Student: A proline sits amid hydrophobic residues in this site on a DUF551 domain-containing protein from Alcaligenaceae. The binder is a nanobody, and both chains are numbered sequentially.

Target: MSNWQPVTTNPPAAGQYEARIQMSEGRFLPIMVRYWDGTKWYSRTGRRYTGFGNCGDLSQQSWRPIPTDGGA

Starting binder: EVQLVESGGGLVQPGGSLRLSCAASGGTVDDYIMGWFRQAPGKEREFVAAITMGTGYTAYADSVKGRFTISADNSKNTAYLQMNSLKPEDTAVYYCAKLNDYASFDWGQGTLVTVSS

The predicted pose of the binder on its target:
Amino acid sequence: MSNWQPVTTNPPAAGQYEARIQMSEGRFLPIMVRYWDGTKWYSRTGRRYTGFGNCGDLSQQSWRPIPTDGGA
Amino acid sequence: EVQLVESGGGLVQPGGSLRLSCAASGGTVDDYIMGWFRQAPGKEREFVAAITMGTGYTAYADSVKGRFTISADNSKNTAYLQMNSLKPEDTAVYYCAKLNDYASFDWGQGTLVTVSS
Repeated sequence: MSNWQPVTTNPPAAGQYEARIQMSEGRFLPIMVRYWDGTKWYSRTGRRYTGFGNCGDLSQQSWRPIPTDGGA
Repeated sequence: EVQLVESGGGLVQPGGSLRLSCAASGGTVDDYIMGWFRQAPGKEREFVAAITMGTGYTAYADSVKGRFTISADNSKNTAYLQMNSLKPEDTAVYYCAKLNDYASFDWGQGTLVTVSS
């Protein structure tokens, strides 16, 4: 349940996703949470535009479903 | 516009410790990445450590793992870099960085850390 998908592939539904940006080969910034509204990426709460998925080097940006394991 | 307020730094002997602080102001109501890069004379700026404010995920450069610890006080929008077991090779200007709304970094003014006897 932890396959990372490129941001060029849209998530299947609006909602929160884990997000990751690669800095260089083998190095990543810490995992973030970002909101996909069905068309664009936003901050975790969906209240603010952020660059993840929208700007920068999209080839180094990926997302995955938030793991639901922890008790549900 | 985000402003980064840095503090800490200075001169310390090898084996010593320092703690850097960086507070972000303006527009920071969700999780966001803050951290440090450093630049020694004649070298390129290199990644040191970062944390996702809110969730607490971290990342470290291999050269500092086990010696440096990044942490956060989310109520103050402040990240801290605890630097232990400092070596002369850690001497650099340390730049606080925050990932901005354009998928690039906003940078602080830089804080000199000198590790020397």

Tutor: That proline is the target's P30, between L29 and I31; elsewhere the site offers arginines R34, R44 and R48. All structures and outcomes here are computed, not measured. Each candidate is compared with the parent sequence, the best so far.

Student: The binder's V29, in CDR1, grazes the target's R48. Does V29D reduce predicted affinity?

Tutor: No, it stays about level. The aspartate only brushes the target's R44, forming no salt bridge, and we keep the parent.

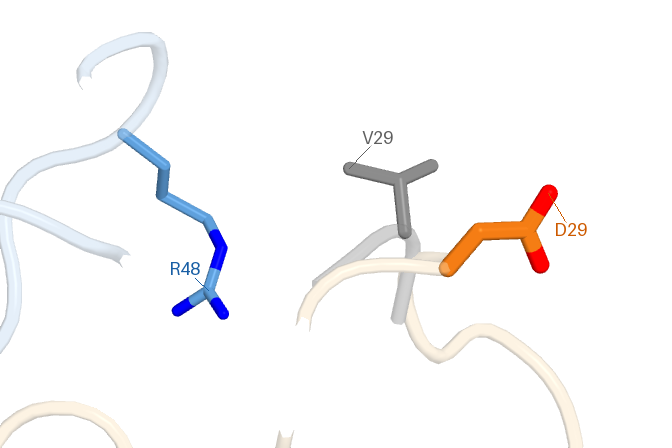
V29D near the target's R48, with the old side chain gray, the new orange and target residues blue. Only one of the repeated predictions is pictured each time, with dashes for its possible hydrogen bonds; the text counts only contacts that most of the models share.

Student: CDR1's D31 hydrogen-bonds to the target's V33 backbone, salt-bridges R34 and rests against R44. What happens with D31H?

Tutor: Predicted binding goes down. Histidine keeps a backbone bond to R34 but loses the bridge and the V33 bond, while the binder's D30 releases the target's T45. The ring probably fits poorly.

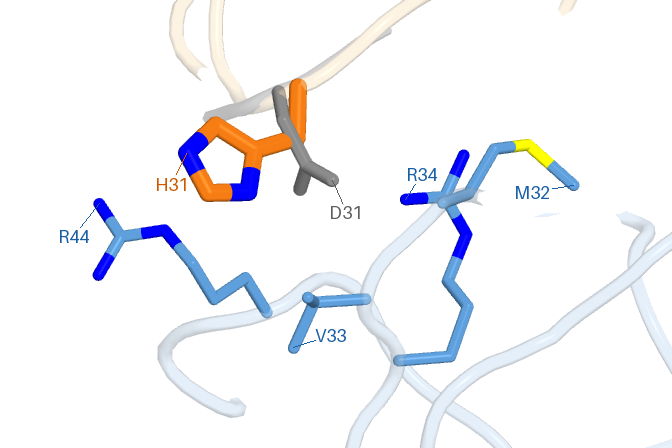
D31H beside the target's V33, R34 and R44.

Student: CDR3's Y102 skims the target's G51, C55 and G56. Is Y102L beneficial, detrimental or neutral?

Tutor: Neutral, in the prediction. Leucine makes the same faint contacts, suggesting the ring adds little.

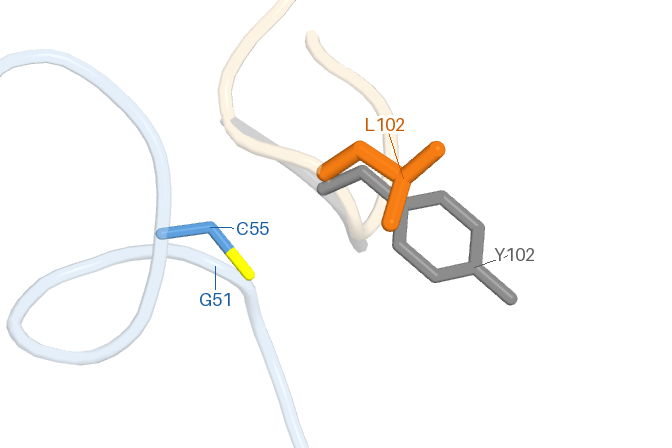
Y102L near the target's G51 and C55.

Student: CDR2's T52 hydrogen-bonds to the target's I31 backbone and lies against M32. Could T52I, with Y102F at that lightly touching position, boost predicted binding?

Tutor: No, predicted binding falls sharply, leaving no reliable pose. Isoleucine lacks threonine's hydroxyl, a plausible cause, though the swaps aren't separated.

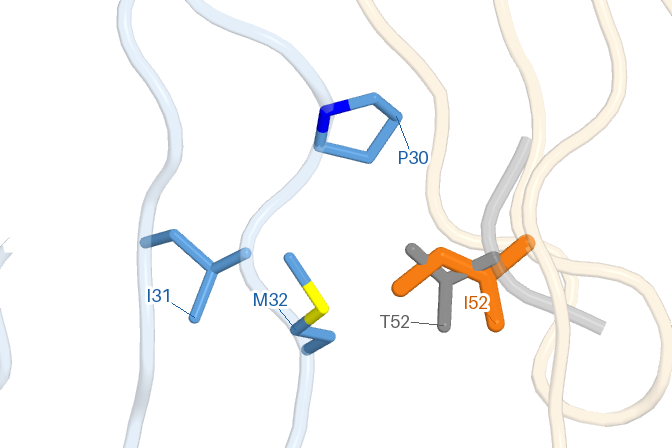
T52I beside the target's P30, I31 and M32.

Student: CDR1's T28 grazes the target's R48, and D31 holds V33 and R34. Would you expect T28I with D31N to destabilise the complex?

Tutor: No, it is predicted to be stabilised, and this becomes the parent sequence. Isoleucine settles against R48. Asparagine, close to aspartate in shape, keeps the V33 and R34 hydrogen bonds and lies against V33 and R44. The salt bridge seems dispensable, but neither swap alone can take credit.

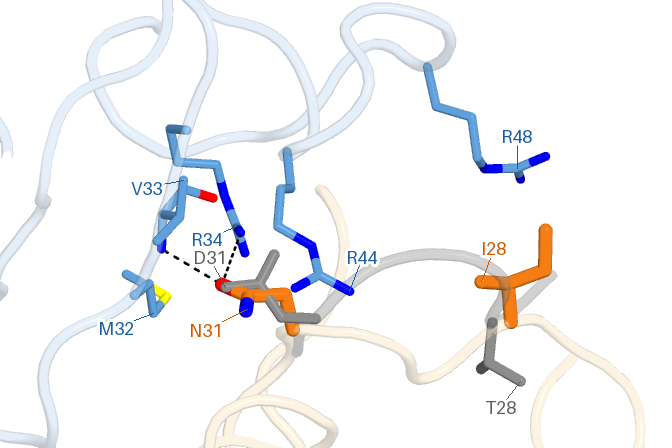
T28I and D31N with the target's V33, R34, R44 and R48.

Student: CDR2's A50 rests on the target's P30, and CDR3's D101 bonds backbone to backbone with G51. Do A50L and D101I reduce modelled affinity?

Tutor: Yes, greatly, by prediction, and no convincing complex emerges. Leucine may crowd the proline, or isoleucine may disturb CDR3.

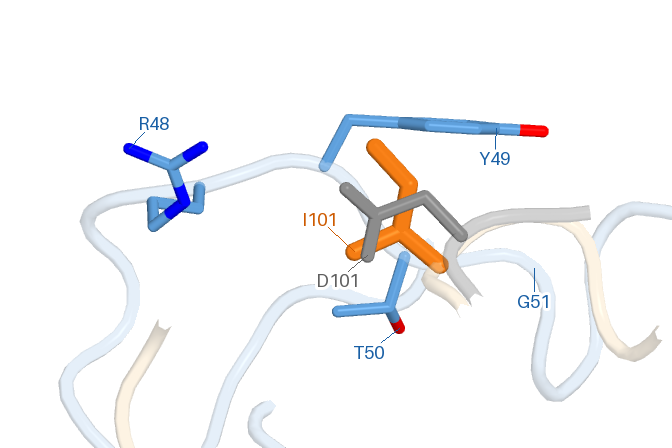
D101I laid onto the parent's pose, near the target's R48 and G51.

Student: T52 and D101 bond to the target's backbone at I31 and G51. What happens with T52V plus D101E?

Tutor: Computed binding plunges, with no trustworthy pose. Valine mimics threonine's shape without its hydroxyl, and glutamate lengthens the acid; either could matter.

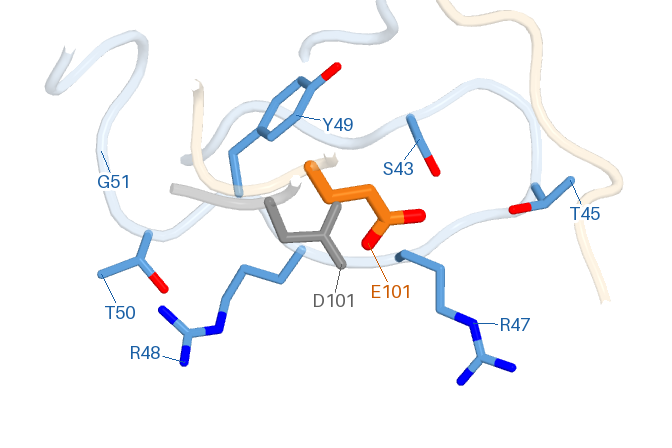
D101E near the target's R48, Y49, T50 and G51.

Student: CDR2's I51 just reaches the target's P30, and Y102 skims G51 and C55. How would you label I51Y with Y102F?

Tutor: Strongly detrimental, as modelled; the binder finds no clear placement. Such faint contacts don't explain it, though position 51 usually faces a nanobody's core, where tyrosine may not fit.

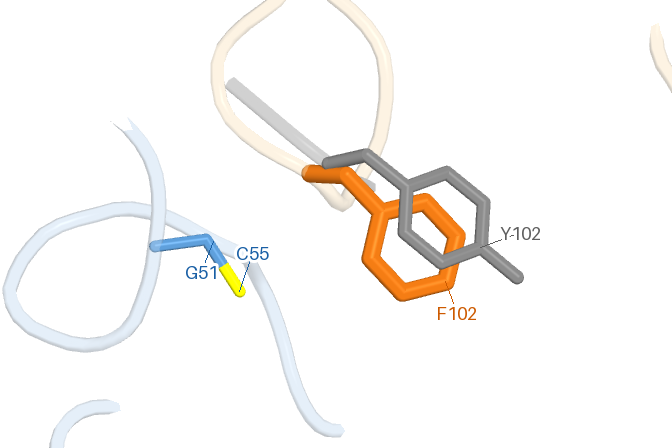
Y102F near the target's G51 and C55.

Student: CDR2's Y57 hydrogen-bonds to the target's E18 and leans on I31, whose backbone T52 holds. Could T52L with Y57H boost predicted binding?

Tutor: No, the pair is predicted to reduce binding severely, and the pose becomes uncertain. Leucine cannot supply a side-chain hydrogen bond, though histidine may contribute too.

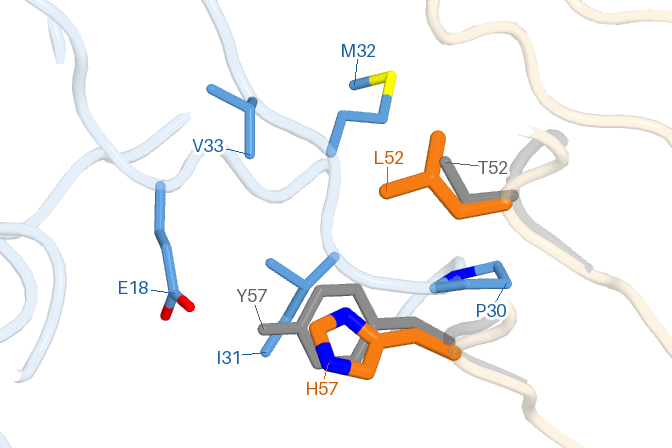
T52L and Y57H laid onto the parent's pose, by the target's E18, I31 and M32.

Student: Would Y57A alone, removing the ring that meets the target's E18 and I31, destabilise the complex?

Tutor: No, modelled stability stays about the same. Alanine merely brushes P30 and I31, so the E18 bond appears optional. The parent retains tyrosine.

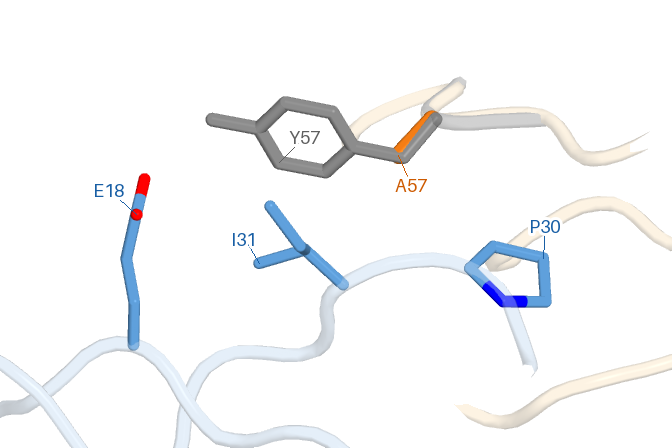
Y57A with the target's E18, P30 and I31.

Student: CDR1's Y32 grazes the target's R34, Y49 and T50, while CDR2's A59 sits against P30. Do Y32L and A59I reduce computed affinity?

Tutor: Yes, predicted affinity drops steeply, without a dependable pose. Isoleucine may be too bulky beside the proline, or the tyrosine may support its own loop.

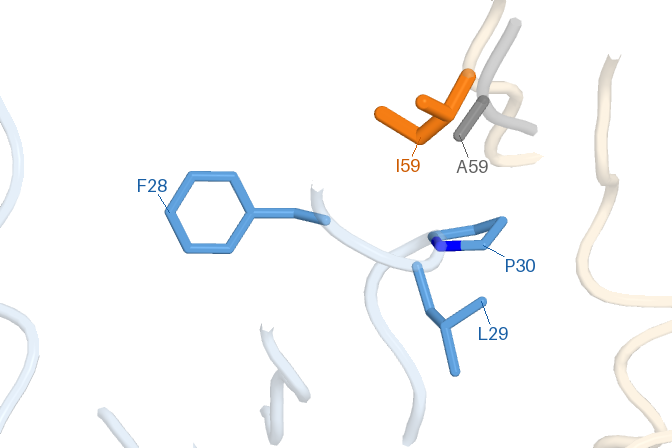
A59I beside the target's F28, L29 and P30.

Student: Y32 makes those light contacts, and T52 meets the target's I31 and M32. What happens with Y32Q plus T52F?

Tutor: Predicted binding goes far down, and no pose is credible. A large ring replacing a small hydrogen-bonding residue is suspect, but glutamine isn't cleared.

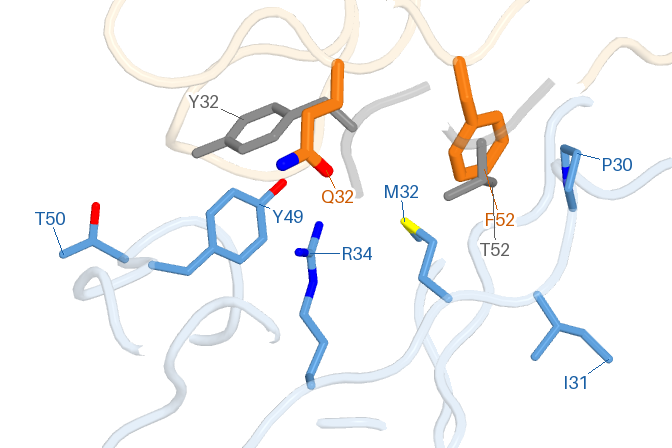
Y32Q and T52F near the target's I31, M32, R34 and Y49.

Student: CDR1's D30 salt-bridges the target's R44, and Y102 skims G51 and C55. Which label suits D30W with Y102N?

Tutor: Heavily detrimental, in the prediction, with no settled pose. Tryptophan removes the charge pairing, the likelier cause given that position 102 tolerates leucine.

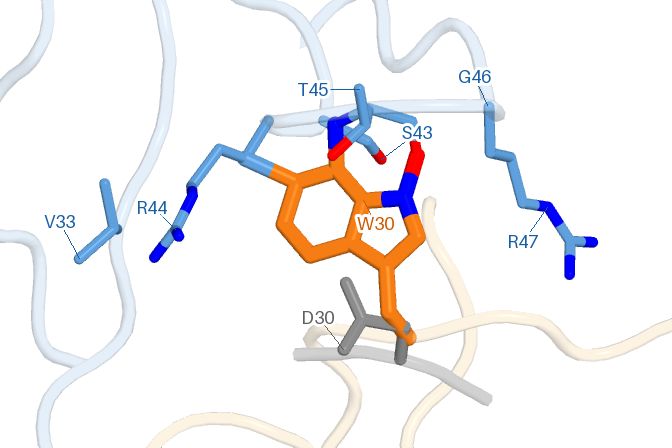
D30W beside the target's R44 and T45.

Student: I51 brushes the target's P30, and Y57 meets E18 and I31. Could I51T with Y57D boost modelled binding?

Tutor: No, expected binding falls drastically and the placement is unresolved. Since alanine is tolerated at 57, losing the ring seems insufficient. Aspartate might repel E18, or threonine might loosen the binder's core.

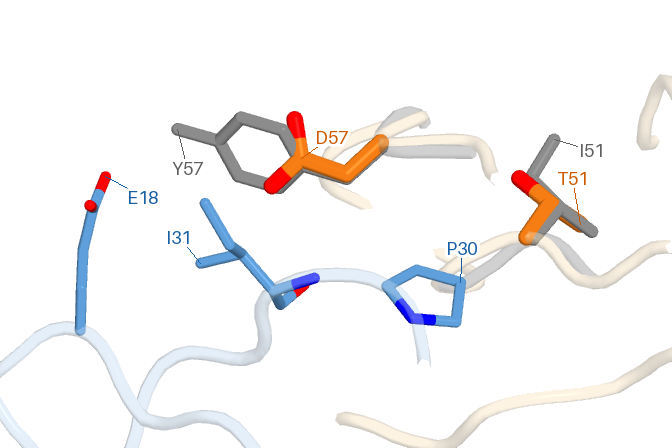
I51T and Y57D laid onto the parent's pose, near the target's E18, P30 and I31.

Student: T52 bonds to the target's I31, and CDR2's T58 grazes P30. Would T52F with T58D destabilise the complex?

Tutor: Yes, severely, by prediction; no firm pose appears. T52F fares this way with two different partners, which casts suspicion on it without isolating it.

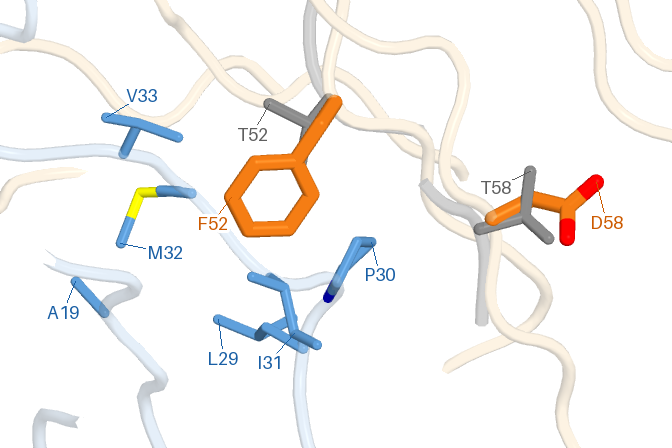
T52F and T58D laid onto the parent's pose, by the target's P30, I31 and M32.

Student: CDR3's A103 lies against the target's G51 and C55. Does A103L reduce computed affinity?

Tutor: No, it raises predicted affinity and joins the parent sequence. Leucine keeps both contacts and reaches the target's I21 and F52, apparently filling hydrophobic space that alanine leaves open. The gain comes despite the binder's L99 losing touch with the target's M32.

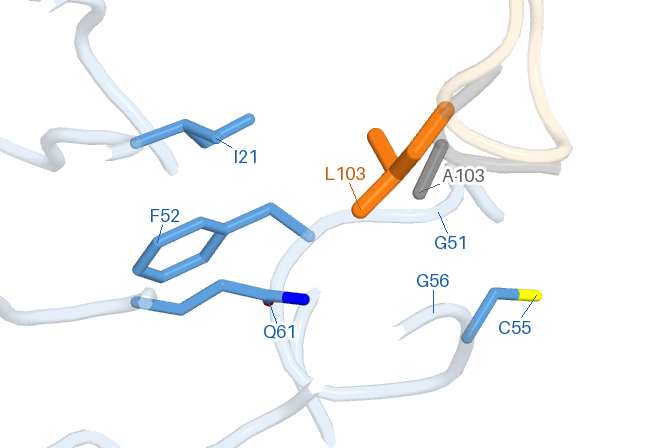
A103L among the target's I21, G51, F52 and C55.

Student: CDR1's G27 only just meets the target's R48. What happens with G27P?

Tutor: Modelled binding collapses, with no reliable pose. That slight contact can't explain it; proline probably restricts a backbone that needs glycine's freedom.

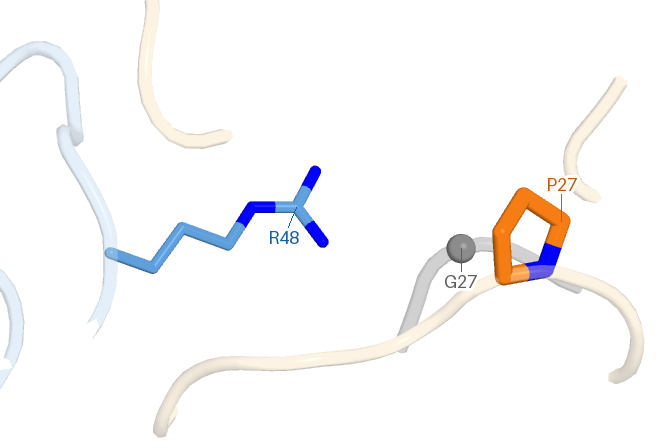
G27P laid onto the parent's pose, near the target's R48.

Student: A50 rests on the target's P30, and Y57 meets E18 and I31. What label fits A50T with Y57N?

Tutor: Very detrimental, as computed, with no convincing placement. Even threonine may be too large against the proline, although asparagine's part is unknown.

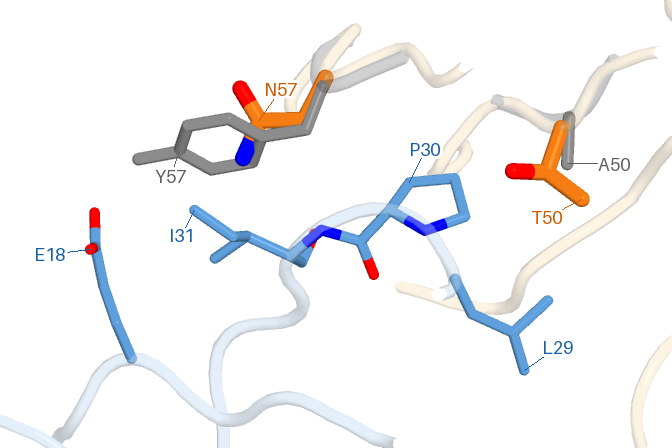
A50T and Y57N laid onto the parent's pose, near the target's E18, P30 and I31.

Student: T52 engages the target's I31 and M32, while Y102 brushes C55. Could T52D with Y102A boost predicted binding?

Tutor: No, binding is expected to weaken greatly, and the pose is left undetermined. Aspartate is polar but ordinarily cannot donate a hydrogen bond as threonine does. Alanine could share the blame.

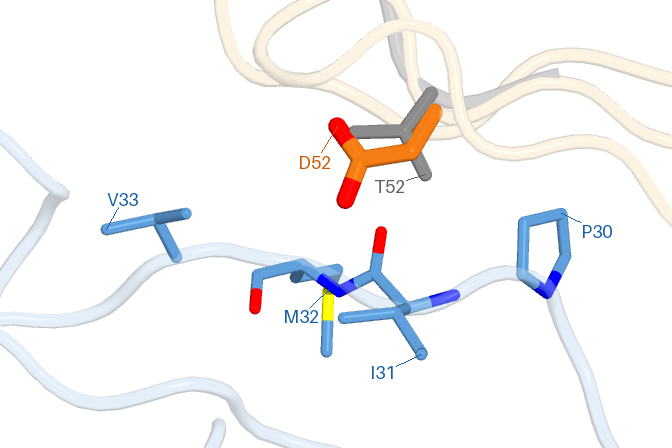
T52D laid onto the parent's pose, beside the target's P30, I31 and M32.

Student: Which design comes out best?

Tutor: The one carrying T28I, D31N and A103L. Its predicted binding is far better than the start's, with moderate confidence in the interface.

Final binder: EVQLVESGGGLVQPGGSLRLSCAASGGIVDNYIMGWFRQAPGKEREFVAAITMGTGYTAYADSVKGRFTISADNSKNTAYLQMNSLKPEDTAVYYCAKLNDYLSFDWGQGTLVTVSS

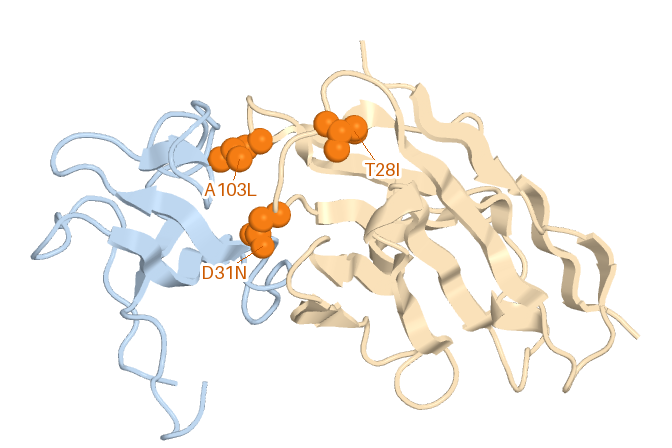
The final complex, target pale blue and binder pale orange, with changed side chains as orange spheres.

Student: What does this target want from a binder?

Tutor: The predictions favor hydrophobic cover for its M23, L29, P30 and M32, supplied by the binder's I33, F47 and F105, with small alanines at 50 and 59 against the proline. Leucine suits binder position 103, reaching the target's I21 and F52, the one gain traced to a single swap.

They also favor polar partners: the binder's D30 for the target's R44, N31 for V33 and R34, T52 for the I31 backbone, and D101 for R48 and G51. I28 accompanies N31, though in the final model it is V29 that lies against the target's R48.

Binder positions 29, 57 and 102 each tolerate a swap, without gain. Avoid proline at 27 and histidine at 31. Be wary of enlarging 50 or 59, or replacing D30, Y32, I51, T52 or D101, remembering that this evidence comes only from paired swaps.